Side-chain changes in a nanobody designed against arsenate reductase

The target was arsenate reductase from Pseudomonadota: MITVYGIPNCDTVKKARKWLDERGVTYSFHDFKKGGLTPERAADWIAELGVEKVVNKRGTTWKKLDPAIQESVTDTTAPALLASHTSLVKRPVIDLGEIRLIGFDKSVQADLEALLD

The starting binder was a nanobody (VHH): EVQLVESGGGVVQPGGSLRLSCAASGFTFSKRIMYWYRQAAGIERELIARILSDDSTFYVDSVKGRFTISRDNSENTMYLQMNSLRAEDTGLYYCAAPRGIGRDYRERRYWGQGTLVTVSS

Structure prediction before any mutation:
């Protein structure tokens, strides 16, 4: 089963969903605002992808964090932070079962083509 | 026709190093997801390392810090540098590429024939 995590009104998430829809790919959509994110799932993503790929440091939620928290974000501390502030997760996370991809740039699209063709 | 050919295996003492190569034909490595797997006797093939099209890497815990995946797009070749080898690293090492429809399971890969690594004192 393929699952797309994000929020429905995010432009990048919309692009990814359209791309999948156009190719007839079946997937579930997980809306962070409705379903949240467990610290365990966030930890799994970080272990696979690294904190730098998973954590969004460019948005307002990151910029509003206490600077001490910003400086202390590690693989160990990030899961709880992401679970409490899901807007800090880069979007979308595309879960293909054995592998997770994050974002929807040309390299992610190329990986999806290789994995789904 | 897609072909993957591994080389560089051999016999090495514990603590030693080997570098494996995977040469591809029938497709271009650049900006492609690629895998290294290994198989010890009596055990299923296990993923040990993966490189994505943006060159980001993943390693399983048992090899993290000791093994490094890389590629040379000009040579259409992927590498696995293996350092600090242990007896439990003994096995047949395969490179793999995605085969298309069906995103699950190792059987949905193009596979090489494997190259044997033996770590023995």

The site comprised target helix residues A47, E48, K53, S107, D111 and A114 to L116, strand residue L101, and loop residues E98, I99 and D117. Numbering runs sequentially along each chain and follows no antibody scheme. All structures and outcomes described here were computed, and none was measured in an assay.

In the starting model, binder I33 in CDR1 rested against target D111 and L115. In CDR2, R50 formed a salt bridge with target E48 and lay against target I99, while F58 also leaned on target E48. Binder S53 hydrogen-bonded to target D111 and the S107 backbone, and binder D54 and S56 engaged target K53. In CDR3, P98 lay on target A114 and L115, I101 met target L116, and R109 paired with target E98. Each trial modified the incumbent, the best design up to that point.

Trial 1 made the CDR3 change R103W, which ranked lower than the starting design. Neither the arginine nor the tryptophan kept a stable contact with the target, so the contacts did not explain the cost of replacing this charge with a large aromatic ring.

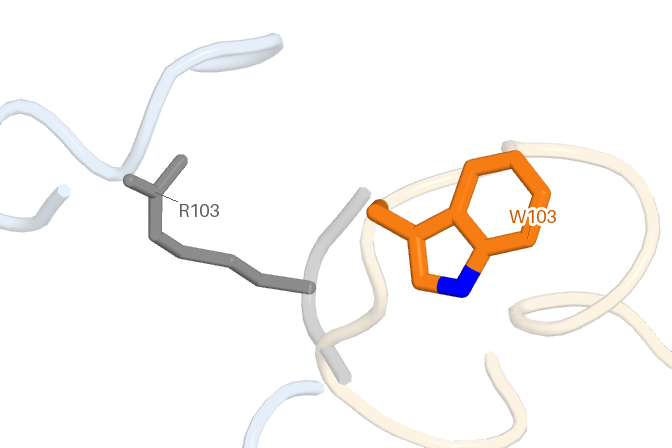
R103W is shown with the old side chain gray and the new one orange; target residues, blue in close-ups, are too distant to appear here. Each close-up shows one of several predicted models, with close polar atoms joined by dashes; some don't hold up in repeat predictions, and the text doesn't count them.

Trial 2 combined I33V, S56W and R103M and ranked far lower. The variant could not be placed reliably on the target. Valine shortened the side chain that had rested on target D111 and L115, and tryptophan removed the small hydroxyl partner of target K53. Either could have harmed the fit, but their effects were not separated from each other or from R103M.

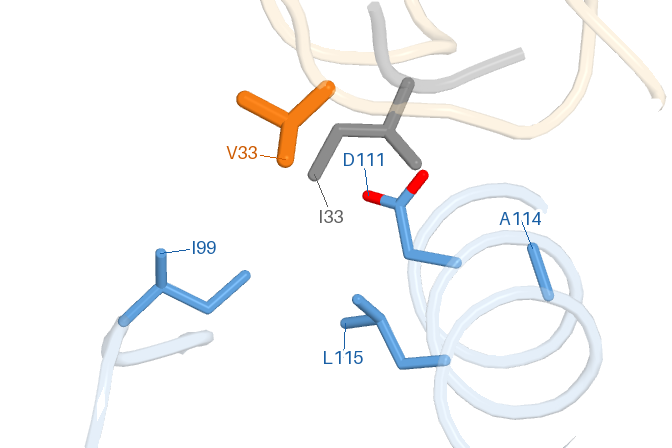
I33V is shown with target I99, D111, A114 and L115.

In trial 3, D54S, S56D and P98L together were predicted to be strongly deleterious, and no dependable binding geometry emerged. The CDR2 changes moved the carboxylate that had paired with target K53 two positions along the loop. P98L replaced a rigid ring lying on target A114 and L115 with a flexible side chain. Misplaced charge and an altered CDR3 shape were both plausible causes.

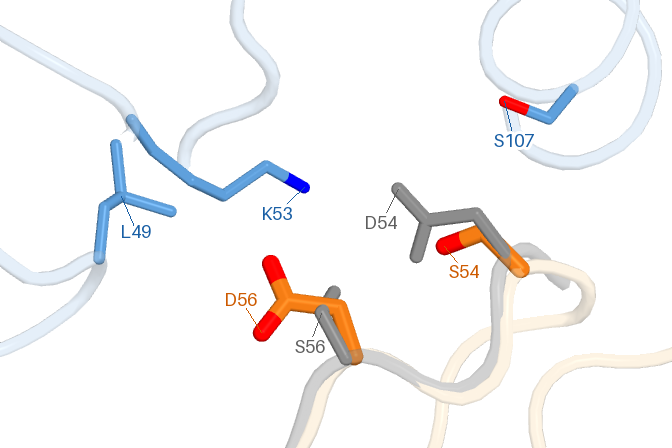
D54S and S56D are overlaid on the incumbent's pose beside target L49, K53 and S107.

Trial 4 introduced G100Y in CDR3 and was computed to be highly unfavorable. The glycine had only grazed target A114, L115 and D117, yet with tyrosine the binder's placement became uncertain. The loop may have passed too close to the target to admit a ring, or needed a backbone conformation that glycine adopts most easily.

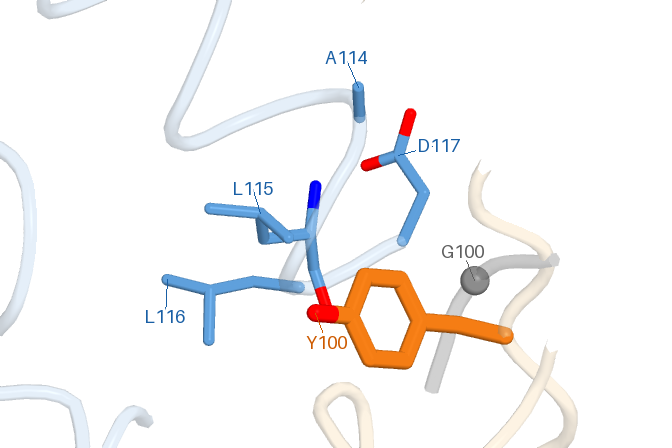
G100Y is overlaid on the incumbent's pose beside target A114, L115, L116 and D117.

The changes in trial 5, I33L, S53T and D54R, ranked far below the incumbent and left the complex poorly defined. The first two looked conservative, but altered side-chain branching next to target D111. The third put a positive charge where aspartate had paired with target K53. Repulsion was a reasonable suspect, although it was not tested alone.

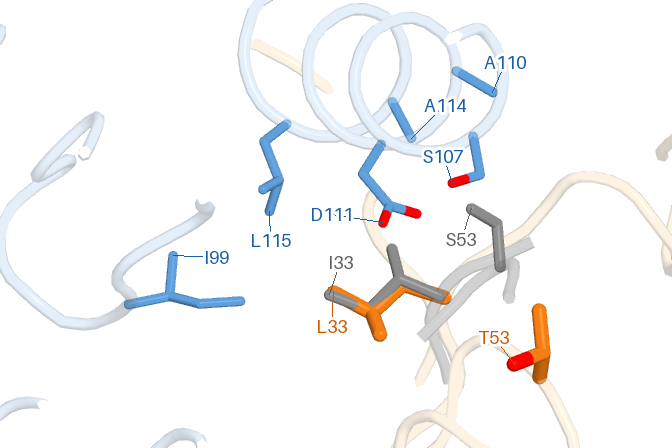
I33L and S53T are overlaid on the incumbent's pose near target I99, S107, D111 and L115.

Trial 6 tested D54H alone, and it was predicted to be strongly deleterious. The aspartate's salt bridge to target K53 gave way to a model with no settled interface. Histidine is bulkier and mostly uncharged, so the result suggested that the lysine needed a compact, negatively charged partner at this point in CDR2.

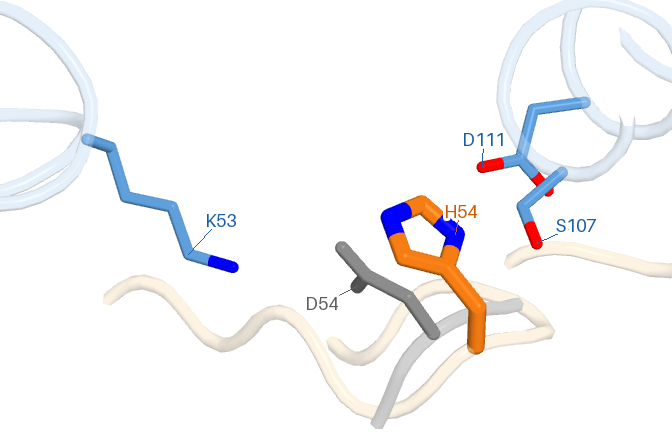
D54H is shown with target K53, S107 and D111.

I33Y, the only change in trial 7, ranked far lower. Isoleucine had fitted against target D111 and L115, whereas the tyrosine variant found no convincing orientation. A long aromatic side chain with a polar tip probably did not fit the space occupied by the smaller aliphatic one.

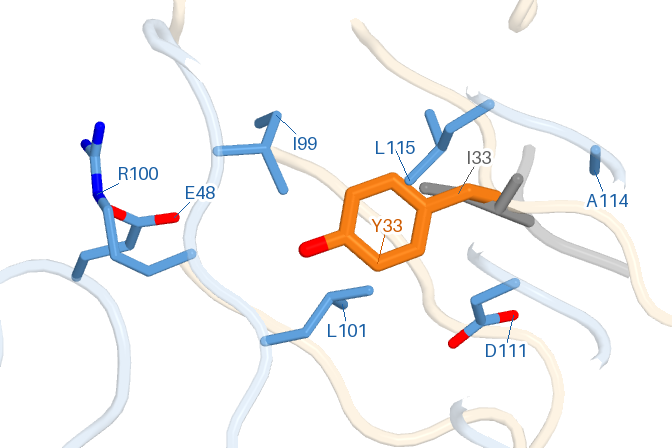
I33Y is shown among target residues including I99, L101, D111 and L115.

Trial 8 brought together S53H, D54T and R103L, a set computed to be highly unfavorable. No trustworthy complex was obtained. Histidine replaced the serine that had hydrogen-bonded to target S107 and D111, and threonine removed the charge facing target K53. Adjacent polar anchors were thus altered at once, which probably contributed to the loss.

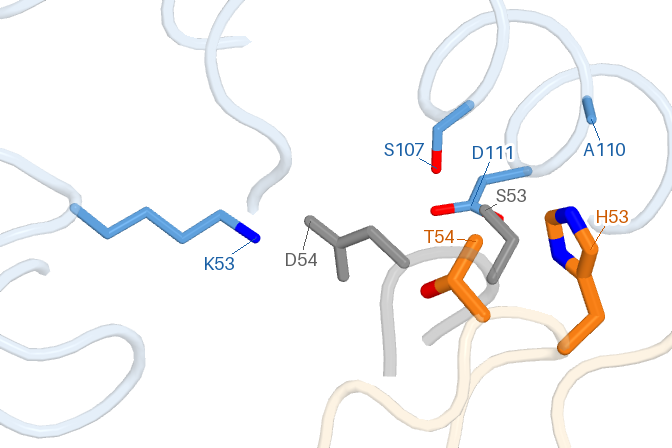
S53H and D54T are shown with target K53, S107, A110 and D111.

Trial 9 made the CDR3 change Y105E, which ranked higher and replaced the starting design as the incumbent. The tyrosine had only brushed target E98, and the glutamate had no persistent target partner. The contacts did not account for the gain, particularly as an acid would not be expected to attract target E98.

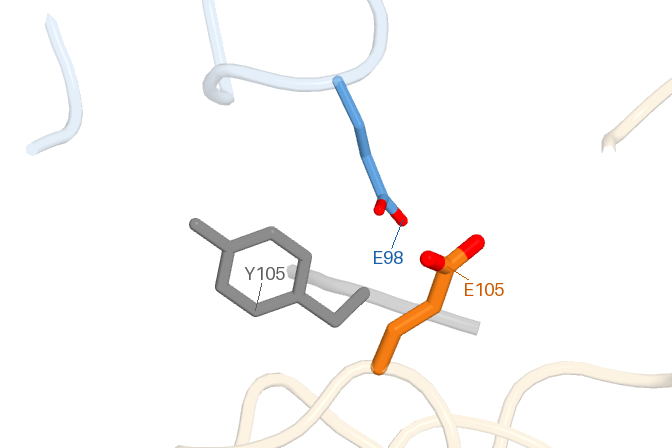
Y105E is shown with target E98.

In trial 10, I33E, F58Y and G100M were added to the new incumbent and were predicted to be strongly deleterious. The binding mode was unresolved. Glutamate brought a negative charge to the position beside target D111 and L115, methionine added bulk where glycine had skimmed the target's C-terminal residues, and tyrosine added a hydroxyl to the ring on target E48. The first two changes involved positions already found to be sensitive.

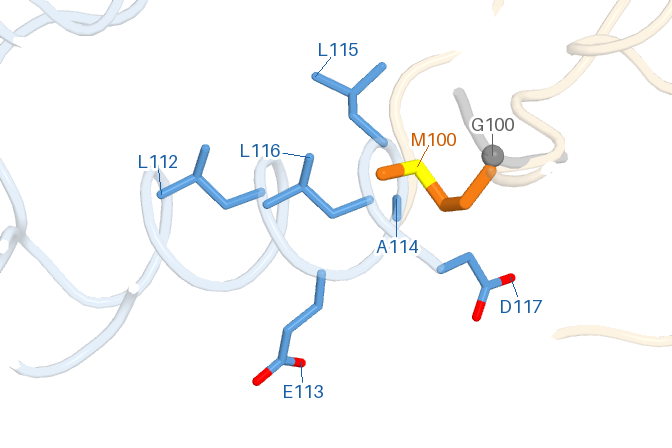
G100M is overlaid on the incumbent's pose beside target L112 through D117.

Trial 11 combined F29S, F58Y and D104N. The set was computed to be favorable, and all three changes were carried forward. Binder Y58 lay against target E48 as phenylalanine had, while position 29 in CDR1 and position 104 in CDR3 made no lasting target contact before or after. A backbone hydrogen bond between binder I101 and target L115 was lost. The gain had no evident source in the contacts, but it made F58Y an unlikely cause of the drop in trial 10.

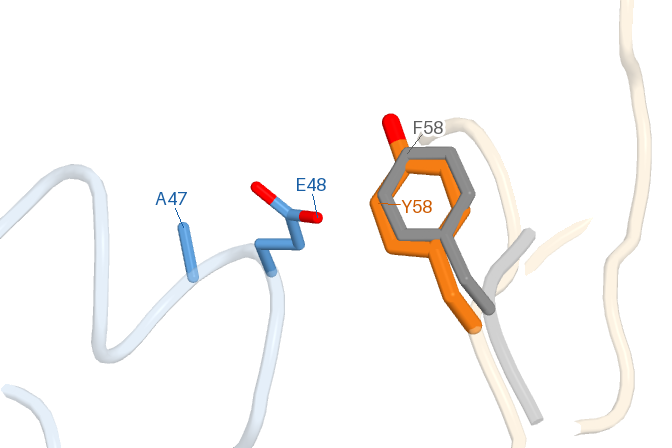
F58Y is shown with target A47 and E48.

Trial 12 changed CDR3 by I101L, R103S and R109Y, and the variant ranked lower. Leucine preserved the isoleucine's contact with target L116, and binder position 103 remained without a regular partner. Tyrosine at 109 made only glancing contact with target E98, where arginine had formed a salt bridge. Loss of that charge pair was the likeliest explanation, though it was not isolated.

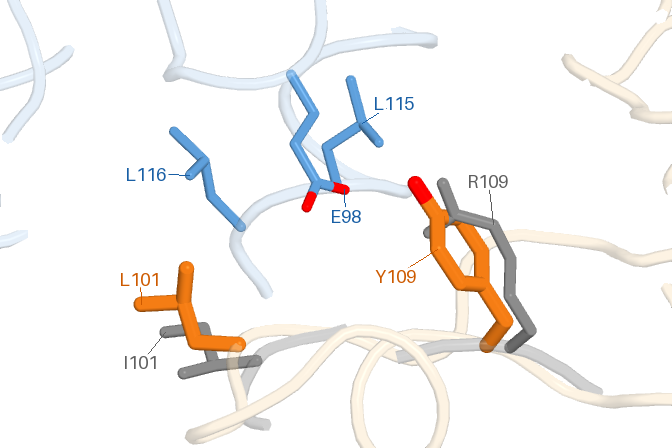
I101L and R109Y are shown with target E98, L115 and L116.

R106N, in trial 13, was predicted to be neutral and was not retained. Neither residue at this CDR3 position engaged the target consistently, so the arginine's positive charge appeared to be dispensable.

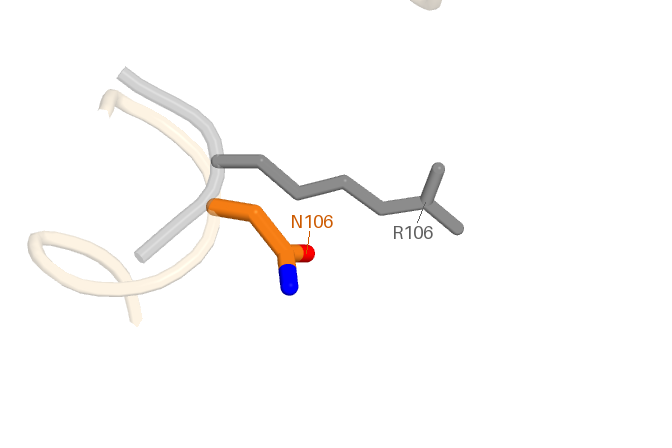
R106N is shown with no target residue near enough to be drawn.

Trial 14 introduced S30N, I101A and R106E, which together were predicted to be beneficial and gave the next incumbent. Alanine at binder position 101 exchanged the isoleucine's packing against target L116 for light contact with target L115, L116 and D117. Binder positions 30 and 106 held no stable contact in either design. A large hydrophobic side chain at 101 therefore seemed unnecessary, but the contacts did not reveal which change helped.

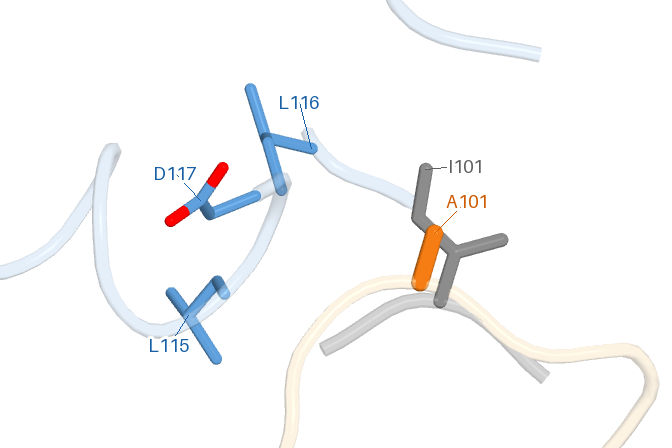
I101A is shown with target L115, L116 and D117.

In trial 15, R50F, L52M and G100A ranked far lower, with no reliable docked arrangement. In the incumbent, binder R50 paired with target E48 and lay along target I99, binder L52 rested on target L101, and binder G100 made a backbone-to-backbone hydrogen bond with target A114. Phenylalanine could not supply the salt bridge, methionine reshaped a hydrophobic contact residue, and even a methyl group might have disturbed the glycine's close approach. Their separate costs were unknown.

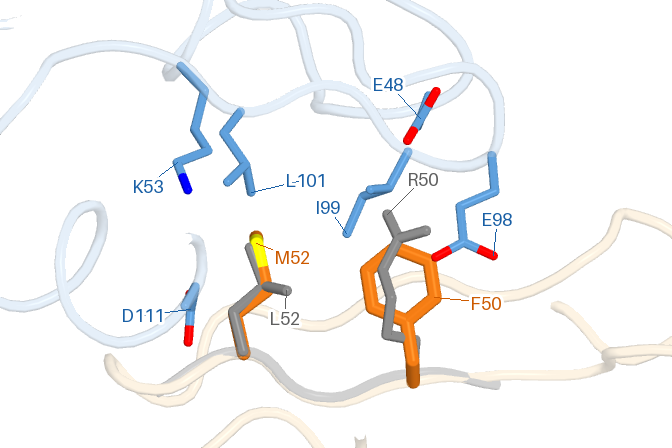
L52M and R50F are overlaid on the incumbent's pose near target E48, I99 and L101.

Trial 16 altered CDR2 with R50M, L52H and S56D and was computed to be highly unfavorable. The binder's position was again uncertain. Methionine kept a long chain suited to target I99 but had no charge for target E48, and histidine offered a polar ring to the hydrophobic target L101. Aspartate might in principle have attracted target K53 in place of the serine's hydrogen bond, but it did not rescue this combination.

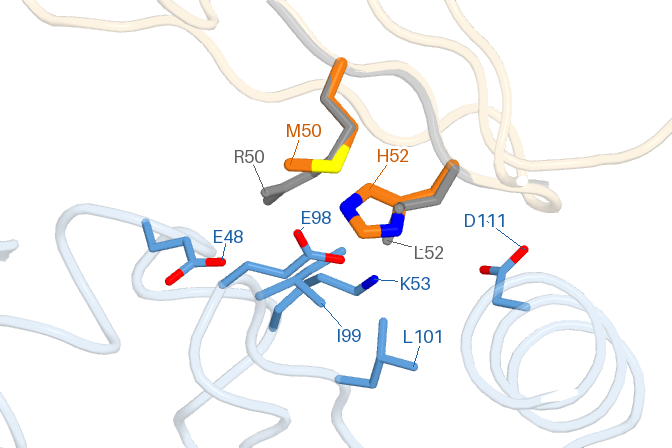
R50M and L52H are overlaid on the incumbent's pose near target E48, I99 and L101.

Trial 17 made the reversion Y58F, which ranked about level with the incumbent, so tyrosine stayed. Both rings lay against target E48, although a hydrogen bond from the binder's S53 backbone to target D111 disappeared in the variant. The tyrosine hydroxyl seemed to add little. This hinted that the gain in trial 11 had come from F29S, D104N or both, with the caveat that the background had since changed.

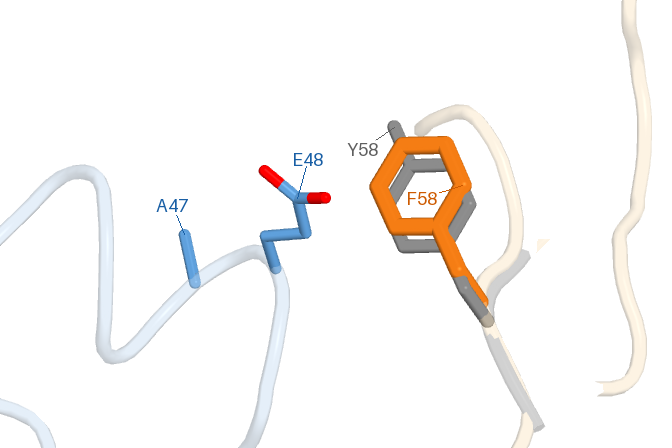
Y58F is shown with target A47 and E48.

The best design overall was the one from trial 14: EVQLVESGGGVVQPGGSLRLSCAASGFTSNKRIMYWYRQAAGIERELIARILSDDSTYYVDSVKGRFTISRDNSENTMYLQMNSLRAEDTGLYYCAAPRGAGRNEEERRYWGQGTLVTVSS

It carried F29S, S30N, F58Y, I101A, D104N, Y105E and R106E, ranked far higher than the starting design, and had a confidently predicted interface. Binder R108 and R109 both formed salt bridges with target E98. Binder E105 also lay near that glutamate, a potentially repulsive pairing of like charges.

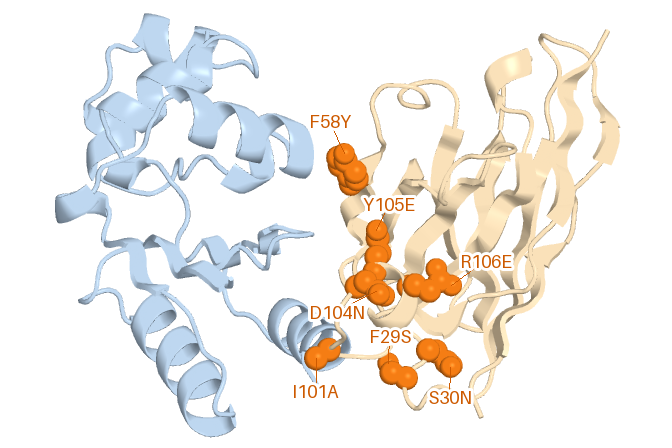
The whole final complex is shown with the target pale blue, the binder pale orange and the side chains that differ from the start as orange spheres.

Overall, the predictions favored a binder that matched the site's charges, with arginine at 50 for target E48, aspartate at 54 for target K53, and arginines at 108 and 109 for target E98. Small hydroxyl side chains at binder 53 and 56 supplied hydrogen bonds, the former to target S107 and D111 and the latter to target K53. Modelled packing came from binder I33 on target D111, L52 on target L101, P98 on target A114 and L115, and either phenylalanine or tyrosine at 58 on target E48. Glycine at 100 brought the binder's backbone against target A114. Among these binder residues, the evidence was most direct for I33, D54 and G100, where single changes were very costly; the case for most others rested on contacts or combined changes.

The predictions disfavored added bulk at binder 33 or 100, tryptophan at 103, and every variant that removed a salt bridge. They favored keeping the central contacts intact while varying peripheral CDR1 and CDR3 positions, where the successful sets tended to replace large hydrophobic side chains with smaller or more polar ones.